# Swap by swap: a nanobody against a YlbF family regulator

The target is a YlbF family regulator, or possibly one domain of it. The nanobody's site lies mostly on helices, where hydrophobic side chains are interspersed with glutamines and charged residues.

Target sequence: MSVEQASPDEQAAIEDLGRELGERIAQTQEYERFETAREAVQRDEEVQAKIDEFEQLRAEFMQARETGQATNSGLQKVQEAQDELHSMPVMSEFLDAQDDLTDTLEAVNEAISEPLAVDFGGEAGGCCQD

Starting nanobody: QVQLVESGGGVVQAGGSLRLSCAASGSIFDIDVMAWYRQAPGNVRRLVAAIMNDPSDTNYEDSVRGRFTISRDNAENTVSLQMNSLKPEDTAIYYCNVIQLGPRGRYKRNSWGQGTQVTVSS

Every structure and binding outcome here comes from prediction, with nothing measured. Numbering runs sequentially along each chain, without an antibody scheme.

At the start, the binder's CDR3 loop touches target residues from I51 to D99, CDR2 meets target F61 and R65, and the framework lies against target N72, L75, Q76 and Q79. Each step makes swaps in the binder, starting from the best design so far, and is judged against that design.

## Step 1: M to Q at position 52, N to K at position 110

This pair ranks far worse. Originally, M52 in CDR2 rests against target F61 and R65, and N110 in CDR3 hydrogen-bonds to target Q82. The variant has no reliable pose. A long, charged lysine may fit poorly beside Q82, but the two swaps cannot be separated.

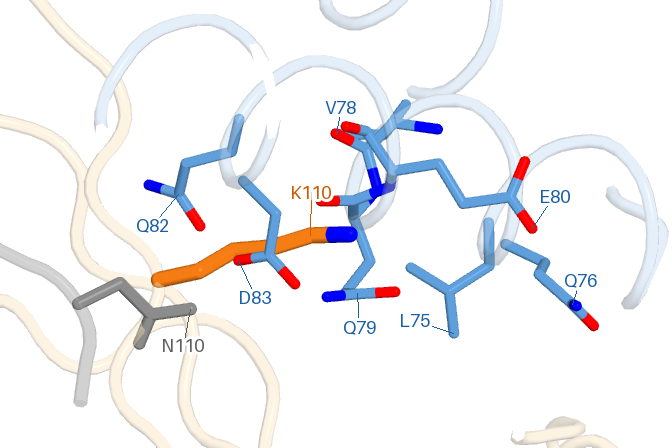
N to K at position 110 on the earlier pose, with the old side chain gray, the new one orange, and target residues including Q79, Q82 and D83 blue. Only one of the repeated predictions is pictured each time, with dashes for its possible hydrogen bonds; the text counts only contacts that most of the models share.

## Step 2: D to S at position 30, L to D at position 101

These swaps are expected to reduce affinity sharply. D30 in CDR1 has no stable contact, whereas L101 in CDR3 nestles against target F61 and M62. The variant cannot be placed confidently. One plausible cause is the cost of stripping water from aspartate beside that hydrophobic patch.

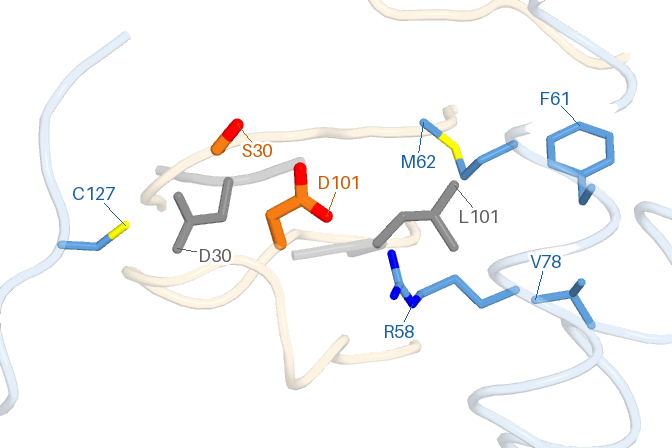
The swaps at positions 30 and 101 on the earlier pose, with target R58, F61 and M62.

## Step 3: L to Y at position 101, Y to M at position 107

The variant ranks much worse. Besides replacing the leucine, it removes the ring of CDR3's Y107, which lies against target I51 and M91. No dependable pose emerges. Both replacements are largely hydrophobic, so shape may matter at one or both positions.

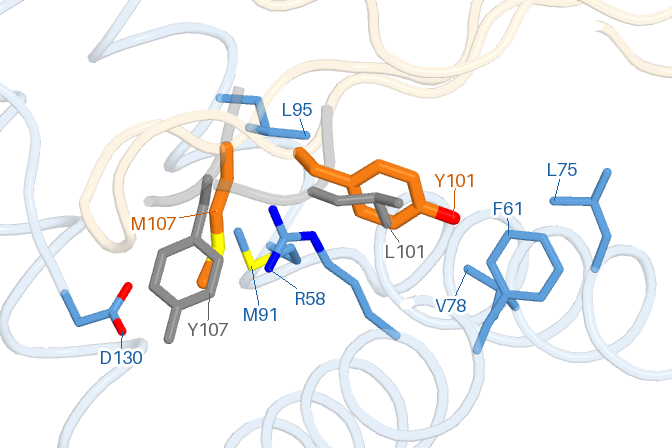
The swaps at positions 101 and 107, with target F61, M91 and L95.

## Step 4: M to G at position 52, R to S at position 106

The ranking hardly moves, and neither swap is kept. Glycine gives up the methionine's contacts with target F61 and R65, while CDR3 position 106 has no steady partner before or after. Binder I99 gains target V78, and binder N59 loses its bond to target A70. M52 appears dispensable here, which shifts suspicion in step 1 toward the newly introduced side chains.

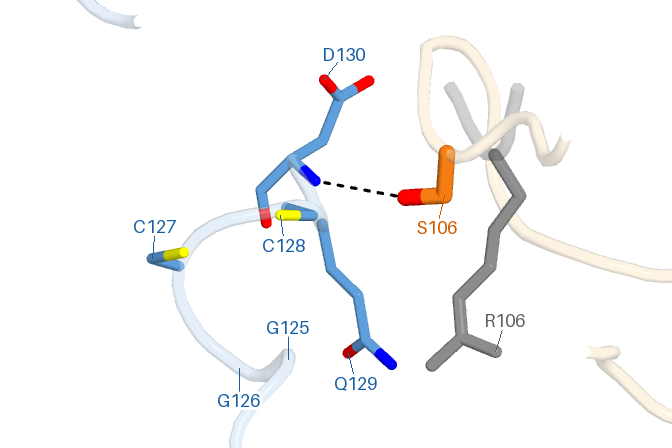
R to S at position 106, with target G125 through D130.

## Step 5: L to E at position 101, R to L at position 109

Predicted affinity is greatly reduced. R109 in CDR3 forms salt bridges with target D96 and D99, hydrogen-bonds to the S92 backbone and leans on L95. Leucine cannot supply those polar interactions, and glutamate brings charge to the hydrophobic contact at position 101. Either could explain why no convincing pose results.

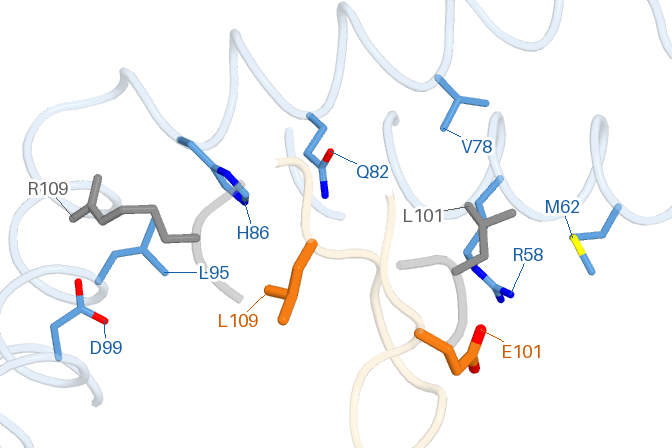
The swaps at positions 101 and 109 on the earlier pose, with target M62, L95 and D99.

## Step 6: R to Y at position 109

On its own, this swap ranks far worse. The model finds no trustworthy pose once the arginine is gone. Tyrosine can pack and hydrogen-bond but has no positive charge, suggesting that pairing with the acidic patch at target D96 and D99 anchors the loop.

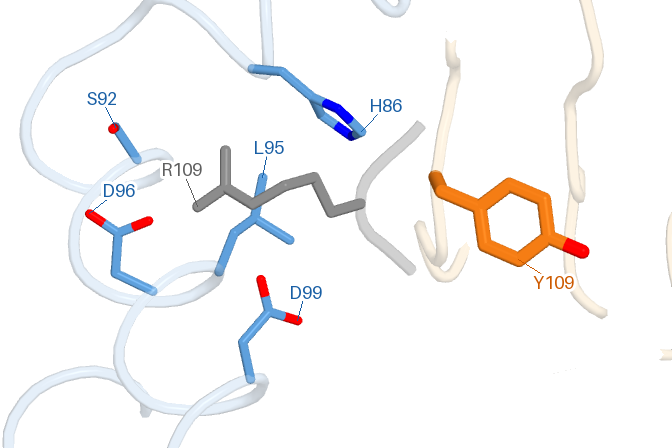
R to Y at position 109, with target S92, L95, D96 and D99.

## Step 7: I to L at position 31

This swap is expected to enhance affinity and is carried forward. Neither side chain at this CDR1 position steadily touches the target. Elsewhere, binder V98 and Q100 gain backbone hydrogen bonds to target Q82 and R58 respectively, and binder I99 reaches target V78. Binder N110 stops packing against Q82, and R109 loses its bridge to target D99 but retains D96. The benefit seems indirect, perhaps because leucine's different branching lets CDR3 settle differently.

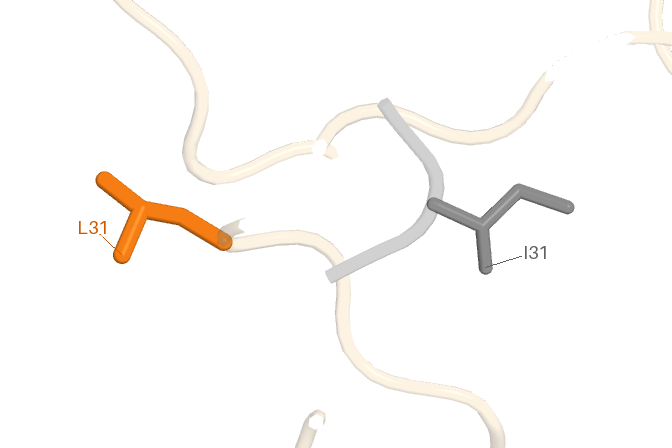
I to L at position 31, with the old binder on the new pose and no target residue near enough to draw.

## Step 8: Y to F at position 107, R to Y at position 109

Against the new best design so far, this pair ranks far worse. Phenylalanine lacks the hydroxyl of binder Y107, which now hydrogen-bonds to target E55, and tyrosine cannot replace the salt bridge to target D96. The pose is unresolved. Given step 6, losing the arginine could suffice, so phenylalanine's effect remains unknown.

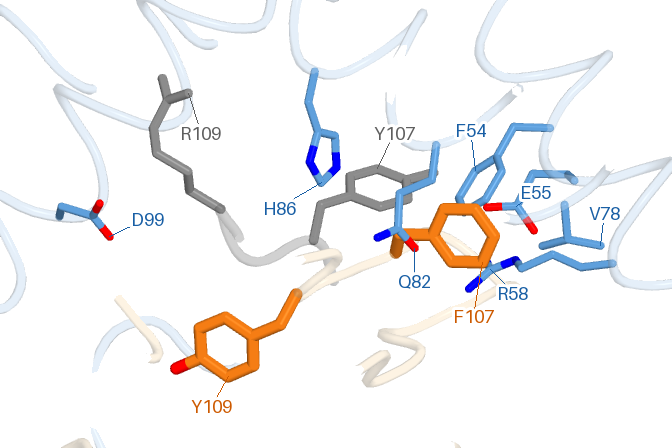
The swaps at positions 107 and 109 on the earlier pose, with target F54, E55 and D99.

## Step 9: N to Y at position 59, R to Y at position 109

A large reduction in affinity is predicted. N59 in CDR2 hydrogen-bonds to the backbone of target A70 beforehand, and the variant's placement is too uncertain to read new contacts. Whatever tyrosine does at position 59, it does not compensate for losing binder R109.

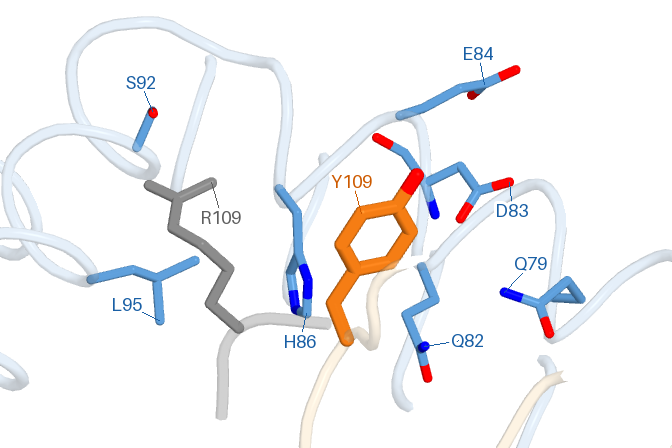
R to Y at position 109 on the earlier pose, with target H86, S92 and L95.

## Step 10: Q to R at position 100, N to S at position 110

The pair ranks better, and both swaps join L31 in the best design so far. In CDR3, R100 preserves the packing and backbone bond with target Q82, while the backbone bond to target R58 passes to binder L101. The smaller S110 gives up a hydrogen bond to Q82 and only grazes it and target H86.

Packing also shifts: binder Y37 gains target Q76 and binder R106 gains target F54, while some contacts with target L75, V78 and R58 lapse. The gain may come from this rearrangement, and neither swap can claim it alone.

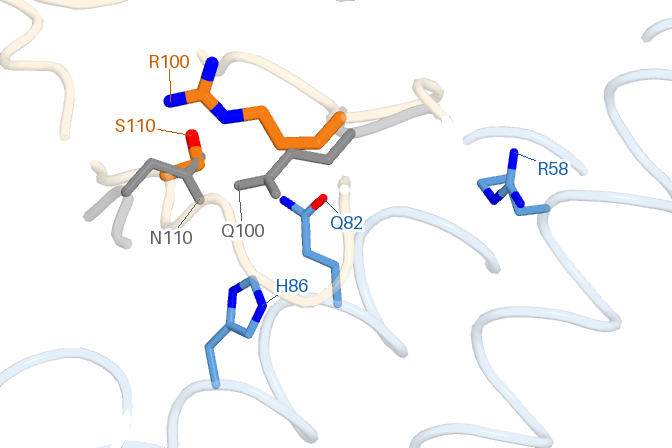
The swaps at positions 100 and 110, with target R58, Q82 and H86.

## Step 11: R to W at position 109

Tryptophan ranks far worse. Its ring lies against target H86 and L95, but the hydrogen bonds to target S92 and the salt bridges to D96 and D99 disappear. A broad hydrophobic surface apparently cannot substitute for arginine's charged, hydrogen-bonding tip.

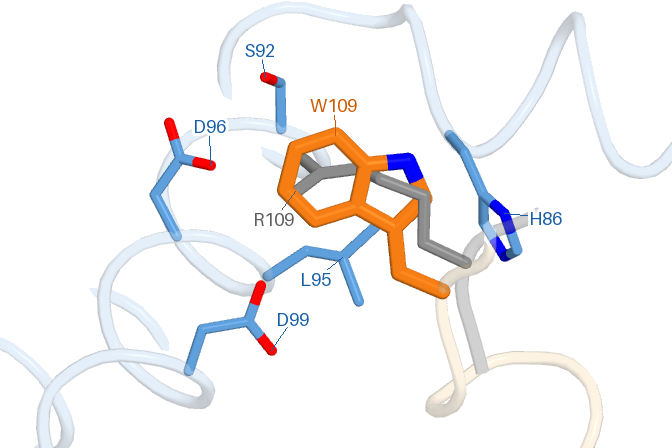
R to W at position 109, with target H86, S92, L95, D96 and D99.

## Step 12: Y to H at position 107

Expected affinity is essentially unchanged, so tyrosine stays. Binder Y107 now touches target M91 and F94, whereas histidine touches I51, F54 and M91. Both make a backbone hydrogen bond to target Q98. A smaller ring seems adequate, although new bonds elsewhere in CDR3 may be offsetting lost contacts at binder L101 and R106.

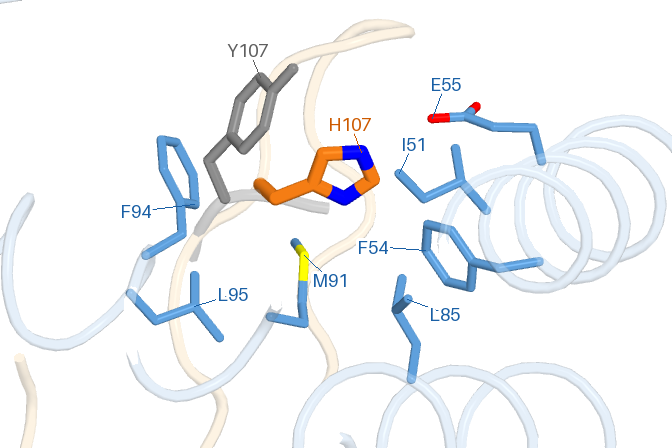
Y to H at position 107, with target I51, F54, M91 and F94.

## Step 13: N to S at position 53, N to H at position 97

This variant ranks about level and is set aside. CDR2 position 53 has no lasting contact in either form. In CDR3, N97 brushes target Q79, and histidine brushes Q79 and D83. Such peripheral positions probably leave room for modest polar changes.

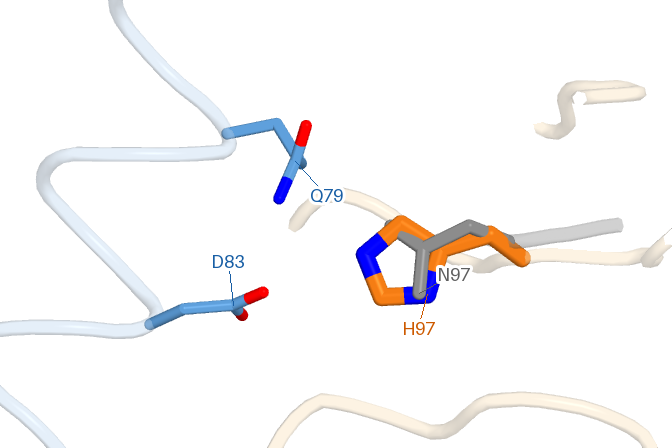
N to H at position 97, with target Q79 and D83.

## Step 14: I to H at position 99, G to Y at position 102

Together these are expected to reduce affinity. In CDR3, I99 sits against target L75 and Q79, and the more polar histidine retains only Q79. Y102 makes a backbone bond to target R58, which glycine only skims. Target D130 gains a salt bridge with binder R100 but also lies near the like charge of binder D30. Lost hydrophobic packing or repulsion could contribute, though neither swap is isolated.

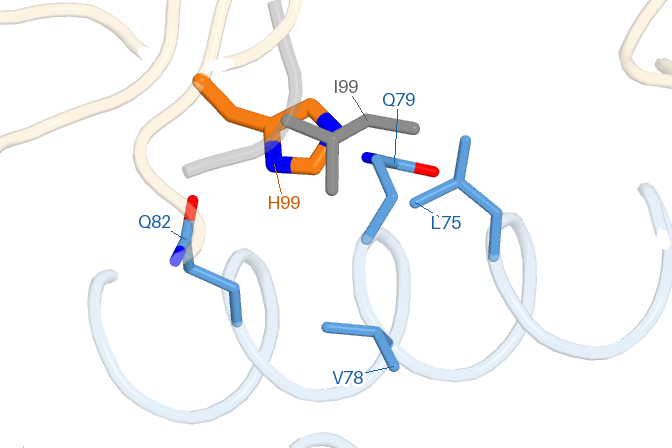
I to H at position 99, with target L75, V78, Q79 and Q82.

## Step 15: V to Q at position 33

Glutamine ranks worse. V33 in CDR1 scarcely reaches target L75, while Q33 packs against it, and CDR3 gains hydrogen bonds elsewhere. These contacts do not explain the decline, although placing a polar amide against leucine may carry a cost.

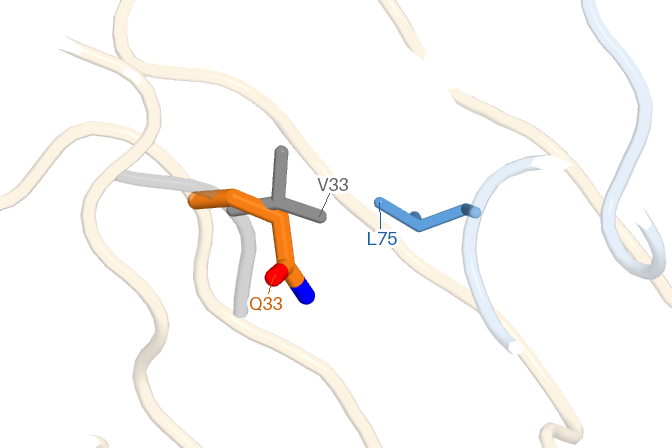
V to Q at position 33, with target L75.

## Step 16: A to L at position 50

The ranking holds steady, and alanine is retained. A50 in CDR2 makes glancing contact with target L75. Leucine fits against target N72 and L75, and binder V33 and L101 also meet L75. There appears to be space for a larger side chain, with no predicted benefit from filling it.

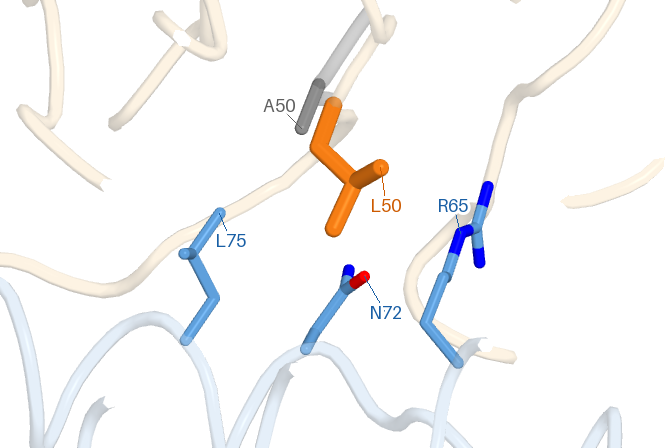
A to L at position 50, with target R65, N72 and L75.

## Step 17: R to G at position 100, R to Y at position 109

This combination ranks much worse. The pose shifts, with binder G100 making backbone bonds to target R58 and Q82 but losing arginine's packing against Q82. Binder Y109 meets target H86 and L95 without any salt bridge, much as tryptophan does. That loss probably suffices, leaving glycine's share uncertain.

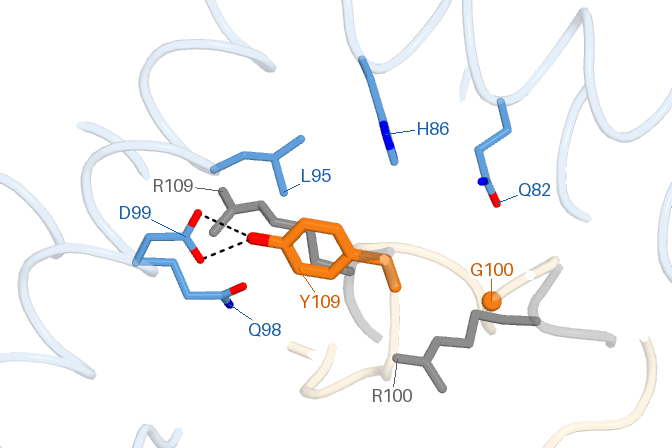
The swaps at positions 100 and 109, with the old binder on the new pose and target Q82, H86, L95 and D99.

## The best design overall

The best design carries I to L at position 31, Q to R at position 100 and N to S at position 110. It ranks far better than the start, and its interface is predicted with moderate confidence.

Final nanobody: QVQLVESGGGVVQAGGSLRLSCAASGSIFDLDVMAWYRQAPGNVRRLVAAIMNDPSDTNYEDSVRGRFTISRDNAENTVSLQMNSLKPEDTAIYYCNVIRLGPRGRYKRSSWGQGTQVTVSS

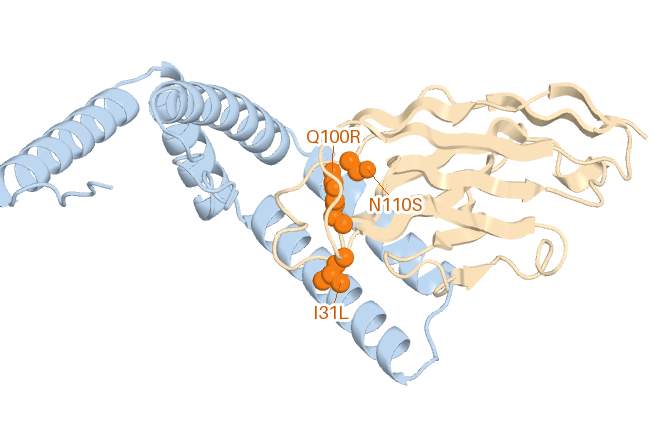
The whole final complex, with the target pale blue, the binder pale orange and the side chains changed from the start as orange spheres.

## What this target wants from a binder

The predictions most clearly favor arginine at binder position 109, facing target S92, D96 and D99. Every variant lacking it ranks far worse, including single swaps to tyrosine and tryptophan.

They also appear to favor aliphatic side chains at position 101, against target F61 and M62, and position 99, against target L75, although that evidence comes from paired swaps. Position 107 accepts a tyrosine or histidine ring beside target M91. Leucine is preferred at 31, as is the combination of arginine at 100 and serine at 110. Framework residues Y37, R45, L47 and W112 line the target stretch from N72 to D83, and binder D57 pairs with target R65, but none of these is tested by a swap.

Binder positions 50, 52, 53, 97 and 106 tolerate certain changes without predicted gain. The predictions argue against glutamine at 33, more tentatively against acids at 101, and most strongly against trading the positive charge at 109 for hydrophobic bulk.